# Side-chain changes in a helical minibinder against Ribonuclease M5

Target, Ribonuclease M5: MKKIKEVIVVEGKDDTKRLALAVDADTLETNGSAISEATLAQIKTLQASRGVIVFTDPDFSGERIRKTISAAVPGVKHAFLPRKAGVPTKAGGSLGVEHASPAAIQTALAHLYTEQIDEPQQLISHHDLIAAGLLAGPTARQRREQLGERLGIGYVNGKQLPKRLQLFQIQPADFWAAVDQLTTEEK

Starting binder, 69 residues: MNYEEYVEKFEEAYRRNDRAYNELLRFEQQGDPEGIEEGERAKEEADRRFDELEEELARWLERERRRRR

Here is the predicted structure of the unmutated complex.
């Protein structure tokens, strides 16, 4: 198994343990959403030497960590875990990377992006989304759910859909092939 | 409104939602309770405007479908 060059920034040691089941990588733990100046400085140094991947929980706290690091350390890469892949197996648990299967982690780490330096090219236009029935109408939610499953990008609401497609660099041919397979039932 | 005007409106709506979300996160990082409260209102307003545009587009698409029968 090939070791990942980049250091993966996660929220805590349970995430580190779970990642070790999926990949061979070094991690840096933030230990909470209020990231210290010292931790940000470490991330900046690692970005300059090895590169950094931010891989946080698929919830508001995890997104806050991601944005804080991105603002302070330009050029970091991002991996995204779909919310359904982070669901705890026990009641009362929180969403988290620590609950994800090794396969879900490997998939998320195979689709990296750099949010802040150059916006990825928008390959699927808003015109395409409207034409595919993904933004409005009685079947749009159902179609988005099916599309997300088929493309492996998880469910997204209409507000997040263009950015999710852009971040995963979904090619138009793959997009329209998936759209052609969607089933629509008005109820 | 025509199809391209809806596309432009959605582009603006997407930018507005993204900006509001990022500003709220910044205020939360700073621990600014007045900024957090204002940021939450801005995010709710951006979401509301998006939902209104989505509903408007749905009605427009329904009219266009009926015209093409």
């Amino acid at each position: 198994m090939k070791k990942i060059k980049e250091v993966i920034v996660v929220e805590g040691k349970d995430d580190t343990k779970r990642l070790a089941l999926a990949v061979d990588a070094d991690t840096l733990e933030t230990n909470g959403s209020a990231i210290s100046e010292a931790t940000l400085a470490q991330i900046k140094t690692l970005q300059a030497s090895r590169g950094v991947i931010v891989f946080t929980d698929p919830d508001f706290s995890g997104e806050r960590i991601r944005k804080t690091i991105s603002a302070a350390v330009p050029g970091v890469k991002h991996a995204f875990l779909p919310r359904k892949a982070g669901v705890p197996t026990k009641a009362g648990g929180s969403l988290g990377v620590e609950h994800a299967s090794p396969a879900a982690i490997q998939t998320a780490l195979a689709h990296l992006y750099t949010e802040q330096i150059d916006e990825p090219q928008q390959l699927i236009s808003h015109h395409d989304l409207i034409a595919a029935g993904l933004l409005a109408g009685p079947t749009a939610r159902q179609r988005r759910e099916q599309l997300g499953e088929r493309l492996g990008i998880g469910y997204v609401n209409g507000k997040q859909l263009p950015k999710r497609l852009q971040l995963f660099q979904i090619q138009p041919a793959d997009f329209w092939a998936a759209v052609d397979q969607l089933t629509t039932e008005e109820k | 409104m025509n199809y391209e005007e809806y596309v432009e409106k959605f582009e603006e709506a997407y930018r507005r939602n993204d900006r509001a979300y990022n500003e709220l996160l910044r205020f939360e990082q700073q621990g600014d309770p007045e900024g957090i409260e204002e940021g939450e209102r801005a995010k709710e307003e951006a979401d509301r405007r998006f939902d209104e545009l989505e509903e408007e587009l749905a009605r427009w698409l329904e009219r266009e479908r009926r015209r093409r029968r």

The binder starts with two helices set against the target. Helix 1 runs from target H126, H127 and I130, past the helical stretch G158 to K163, to R64, K67 and T68. Helix 2 meets target G158, K159, I130 and the loop residue A136. All structures and effects on binding described here are computed, not measured. Each mutant is built from, and compared with, the best design so far, called the working design.

## 1. V7A + F10L

V7A + F10L leaves predicted affinity essentially unchanged. In helix 1, A7 still reaches target H127, while L10 rests against target I130 where F10 met L135. Smaller hydrophobic side chains appear adequate here, but neither change is kept.

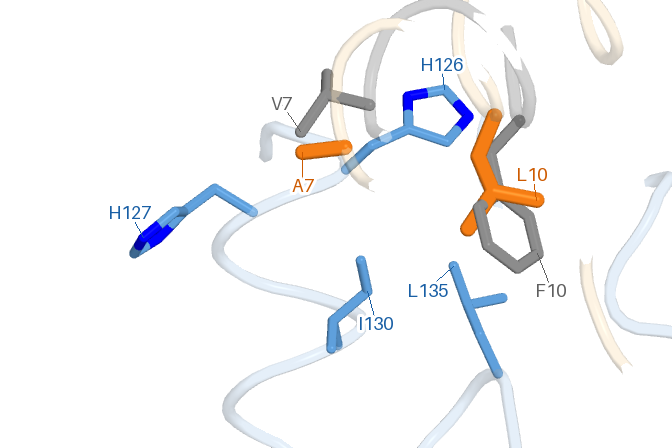
V7A + F10L near target H126, H127, I130 and L135, with old side chains gray, new ones orange and target residues blue. Dashes in these pictures mark polar contacts in a single prediction; only those that persist from model to model count as bonds in the text.

## 2. Y14R + N22Y

With Y14R + N22Y, predicted affinity falls sharply. No reliable binding mode is found. Y14 had lain against target H126, G158, K159 and P162, whereas N22 only grazed K67. Replacing a well-surrounded ring with a positive charge beside target K159 is the likelier cause, though the changes are not separated.

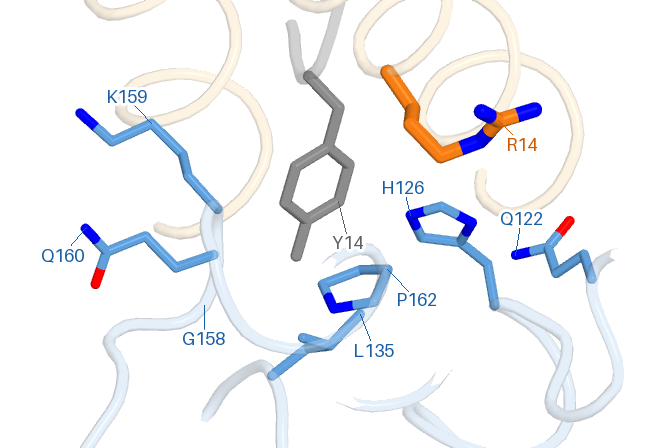
Y14R with target H126, G158, K159 and P162.

## 3. Q29H + E54G

Q29H + E54G is predicted to bind more weakly. Q29 had touched target T68, and E54, in helix 2, had brushed L135 and A136. The mutant cannot be placed with confidence, so its contacts offer no explanation, although glycine may destabilize the helix.

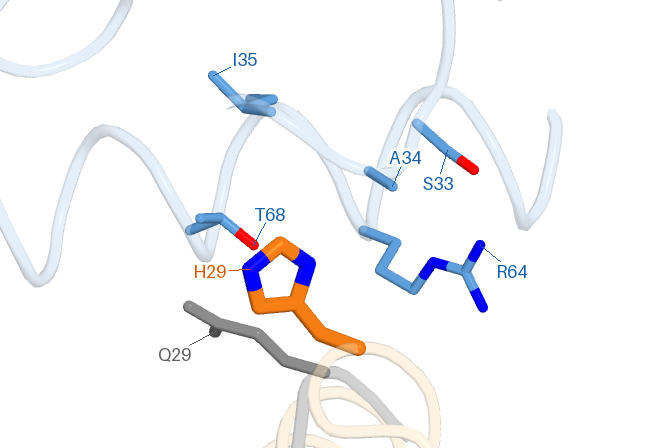
Q29H, laid onto the earlier design's pose, near target R64 and T68.

## 4. Y21K + L61I

Predicted affinity holds steady with Y21K + L61I. Position 21 gives up its contact with target F60 and only skims Q160, while I61 newly reaches A136. The two effects may cancel, or both may be minor. The working design stays.

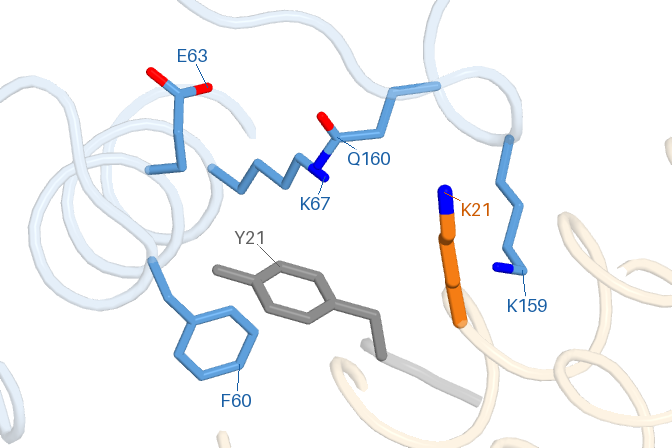
Y21K with target F60, K67 and Q160.

## 5. E54Q + R65Q

E54Q + R65Q makes no appreciable difference to predicted affinity. Q54 hydrogen-bonds to the backbone of target L135, and position 65 stays clear of the target. A neutral polar side chain thus seems acceptable at 54 in this design, but the mutant is not adopted.

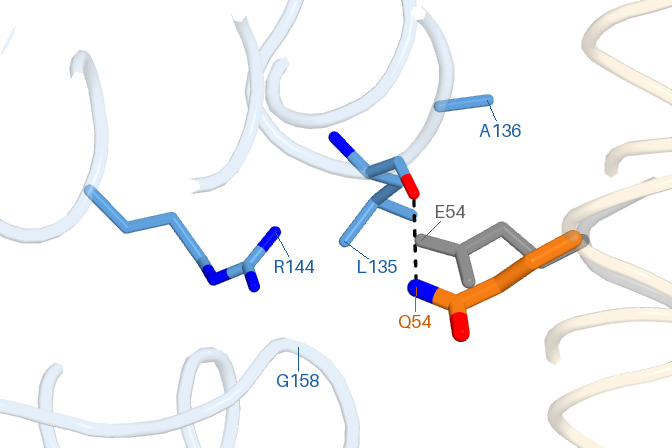
E54Q with target L135, A136 and R144.

## 6. F10L + Y14F

F10L + Y14F is predicted to bind much more tightly. L10 contacts target H126, where F10 had met L135. Without the hydroxyl, position 14 loses its hydrogen bond to the backbone of target G158, and the ring lies against H126, K159, P162 and K163. Binder Y3 gains a hydrogen bond to H127, and E54 one to the backbone of A136.

A plain ring may settle better among proline and the aliphatic stems of the lysines. The neutral result for F10L in mutant 1 points toward Y14F, but V7A was also present there, so the credit remains shared. This becomes the working design.

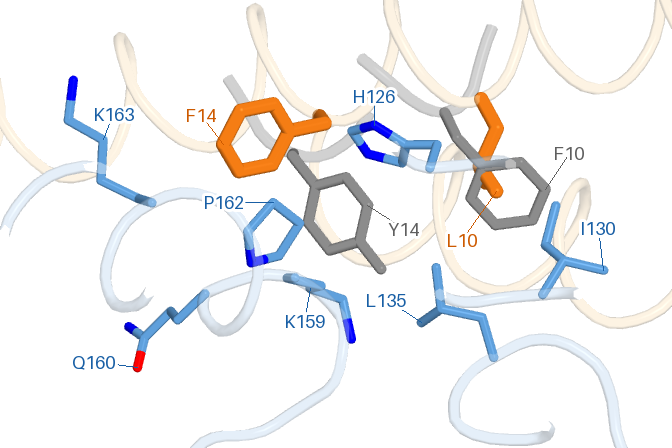
Y14F + F10L with target H126, L135, K159, P162 and K163.

## 7. E28K + F50Y

Predicted affinity decreases steeply with E28K + F50Y. E28 had formed a salt bridge with target R64, whereas K28, which shares the arginine's charge, finds no lasting partner. F50 had lain against target G158 and K159; Y50 keeps K159 and hydrogen-bonds to H126. The lost ion pair or the added hydroxyl could be responsible.

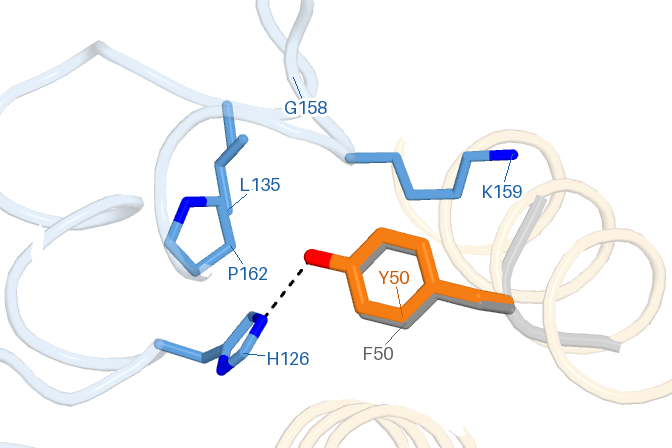
F50Y, with the old binder laid onto the new pose, near target H126, G158 and K159.

## 8. Q29M + E54P

Q29M + E54P is expected to reduce affinity greatly. The modelled complex is too uncertain to interpret. Q29 had only grazed target T68, while E54 had bonded to the backbone of A136. Proline cannot make that bond and tends to break helices, making it the stronger suspect.

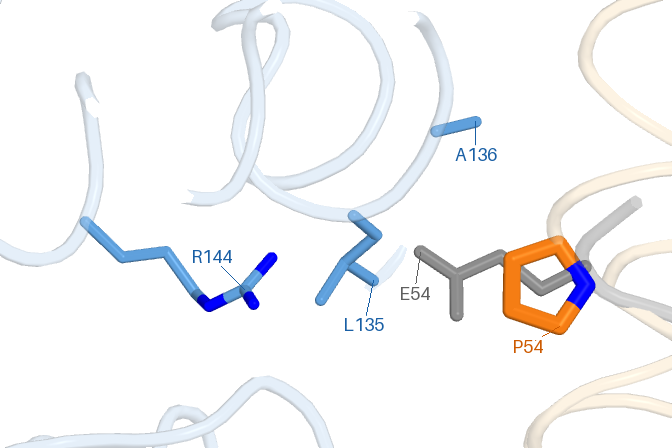
E54P with target L135, A136 and R144.

## 9. Y3S + E11S

For Y3S + E11S, predicted affinity falls. Y3 had both leaned on and hydrogen-bonded to target H127, and serine appears too short for either. S11 forms a hydrogen bond with H126, which E11 had simply rested against. Binder F14 also loses K163, and E54 its bond to A136, suggesting effects beyond the altered sites.

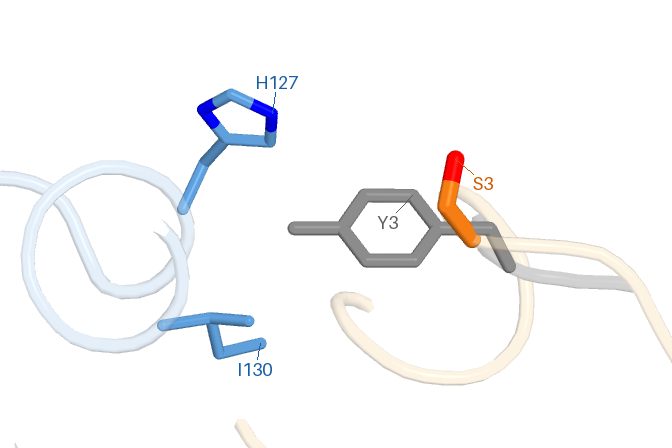
Y3S with target H127 and I130.

## 10. Y3S + F50Y

Y3S + F50Y is predicted to bind far more weakly. No dependable pose emerges once the aromatic contact with target H127 is removed and the ring facing G158 and K159 gains a hydroxyl. Each change has now featured in two unfavorable mutants, though never alone.

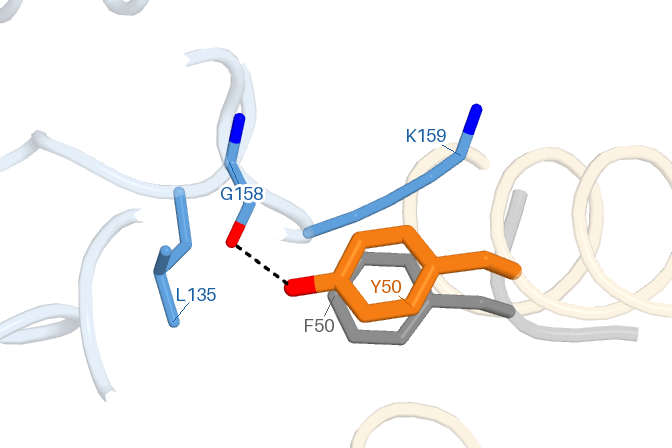
F50Y with target L135, G158 and K159.

## 11. L10F + E28W

L10F + E28W brings a large decrease in predicted affinity. The mutant's placement is unresolved. It restores bulk where L10 met target H126 and removes the charge that paired with R64. Either could matter, so this is not a clean test of reversing F10L.

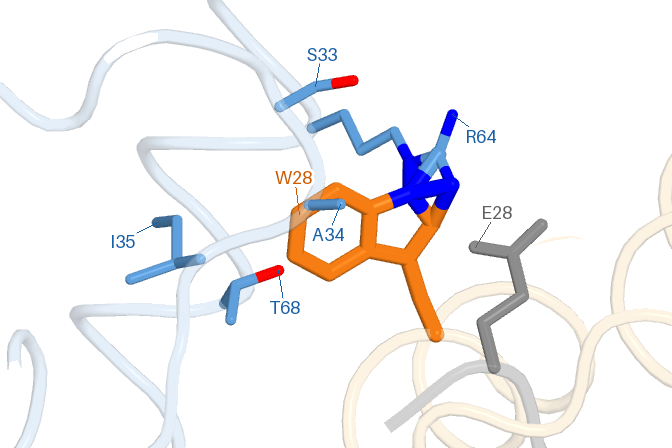
E28W with target R64 and T68.

## 12. D18L + E23D

D18L + E23D is expected to enhance affinity. D18 had formed a salt bridge with target K163; L18 lies against both K163 and L167. The binder repositions, with F14 exchanging K159 for Q166, and Y21 leaving K67 to hydrogen-bond with E115.

Position 23 has no persistent target contact before or after, so the leucine is the more plausible contributor. Covering a nonpolar patch may be worth more than an exposed ion pair. Both changes enter the working design.

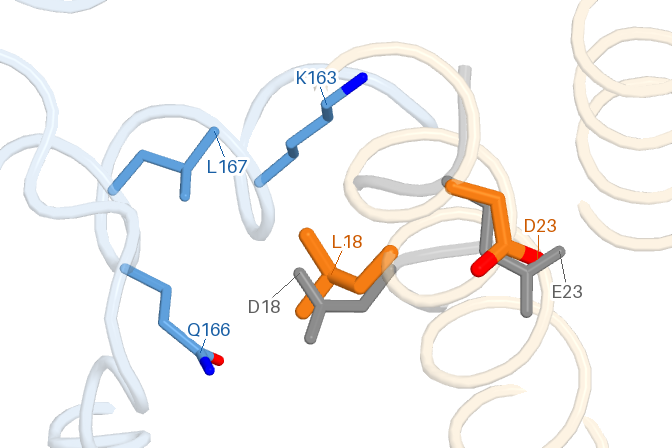
D18L + E23D, with the old binder laid onto the new pose, near target K163, Q166 and L167.

## 13. L18A + E28L

Predicted affinity falls a long way with L18A + E28L. Alanine reaches neither target K163 nor L167. E28, which in the working design now sits against A71 and A72, gives way to a leucine touching R64. The binder moves, F14 loses K163 and Q166, and Y21 loses its bond to E115. This is consistent with L18 holding the newer arrangement, although E28L may contribute.

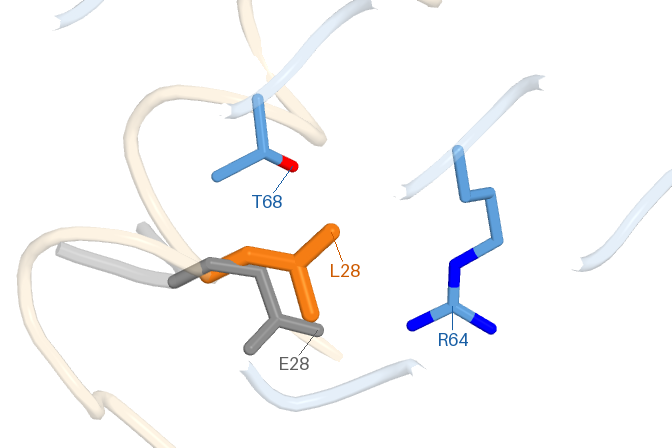
E28L, with the old binder laid onto the new pose, near target R64 and T68.

## 14. E54L + A58G

E54L + A58G is predicted to bind more weakly. In the working design, E54 bonds to the backbone of target A136 and forms a salt bridge with R144. Leucine contacts L135 and G158 but can make neither polar interaction. G58 retains little of the alanine's contact with A136, so both changes probably loosen the hold on this loop.

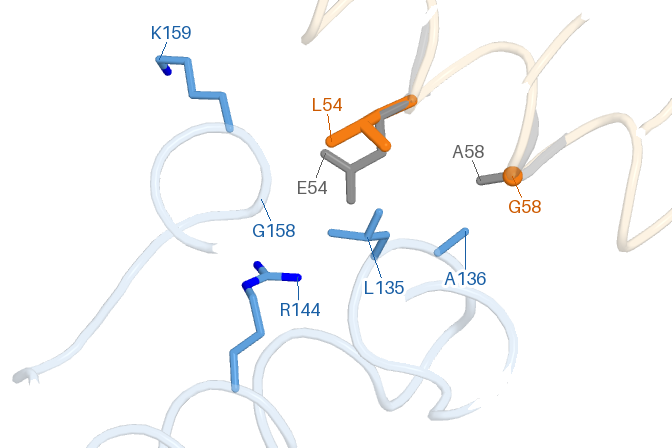
E54L + A58G with target L135, A136, R144 and G158.

## 15. E11D + L18Q

With E11D + L18Q, predicted affinity decreases. D11 hydrogen-bonds to target H126 in place of the glutamate's close packing. Q18 leaves K163 and L167 and only brushes Q166. As with alanine, the loss of leucine's nonpolar bulk is a reasonable, though unisolated, explanation.

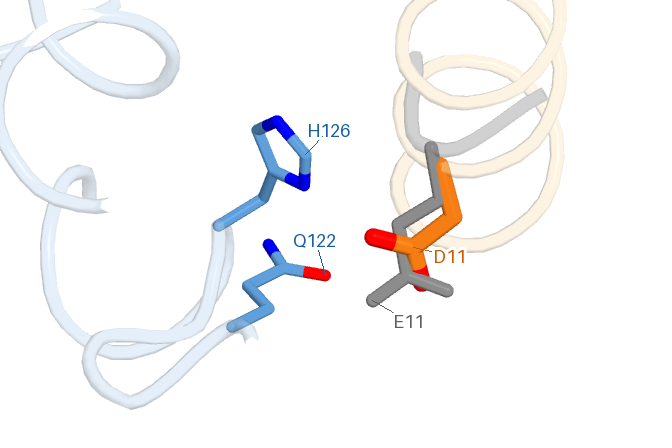
E11D with target Q122 and H126.

## 16. Y3F + L10I

Y3F + L10I is expected to reduce affinity severely. F3 still covers target H127 and I130 but lacks the hydrogen bond to H127. The β-branched I10 presses on H126, which L10 now only skims. The binder shifts, losing its F14–Q166, L18–L167 and Y21–E115 contacts. Either the missing hydroxyl or the altered shape at 10 could drive this movement.

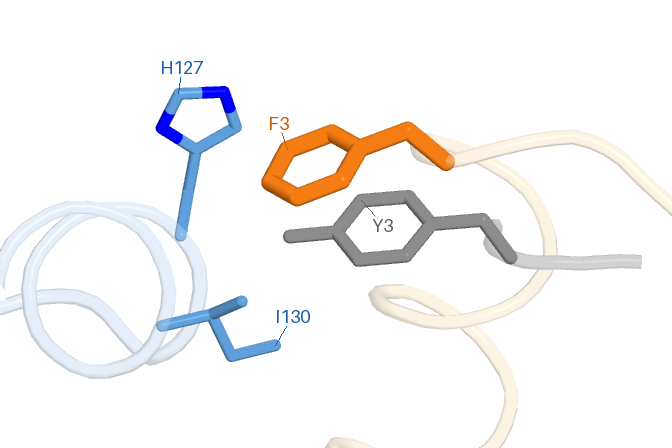
Y3F with target H127 and I130.

## 17. F27Y + R59E

F27Y + R59E leaves predicted affinity about where it was. Neither position engages the target consistently, before or after, which probably explains why even a charge reversal is tolerated. Neither change is retained.

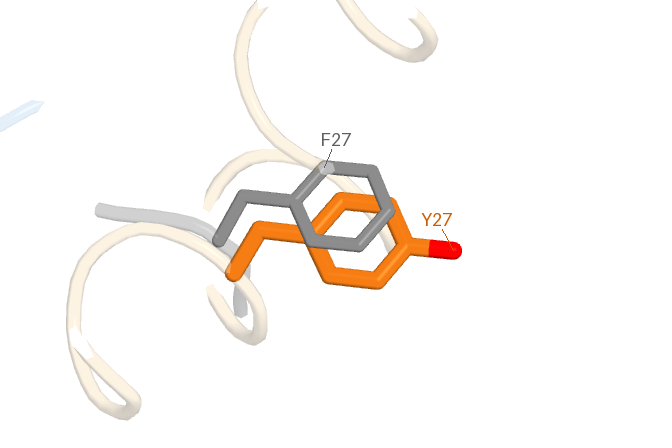
F27Y, with no target residue close enough to be drawn.

## The resulting design

The best design overall is mutant 12, which carries F10L, Y14F, D18L and E23D. It is predicted to bind much more tightly than the starting binder, through a confidently modelled interface.

Final sequence: MNYEEYVEKLEEAFRRNLRAYNDLLRFEQQGDPEGIEEGERAKEEADRRFDELEEELARWLERERRRRR

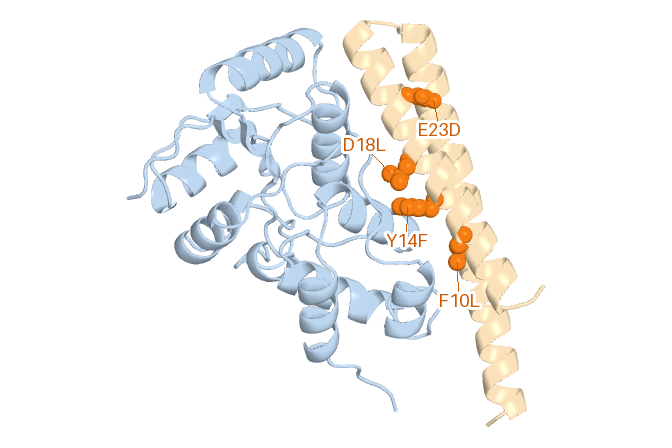
The final complex, with the target pale blue, the binder pale orange and side chains that differ from the start as orange spheres.

## What the target asks of a binder

The predictions favor a nonpolar center: phenylalanines at binder positions 14 and 50 around target H126 and P162, leucine at 18 against K163 and L167, and leucine at the neighboring position 10. Polar anchors surround it. Y3 bonds to target H127, Y21 to E115, D51 pairs with K159, and E54 engages R144 and the A136 backbone. Glutamate is also favored at 28, although its partners depend on the pose.

The modelled results argue against arginine at 14, a hydroxyl at 50, small or polar residues at 18, replacing Y3 or E28, and glycine, proline or leucine at 54. Because every change was made in a pair, these preferences are inferences. New hydrogen bonds alone do not ensure higher predicted affinity, and both gains come with trading a polar interaction for nonpolar contact near target K163.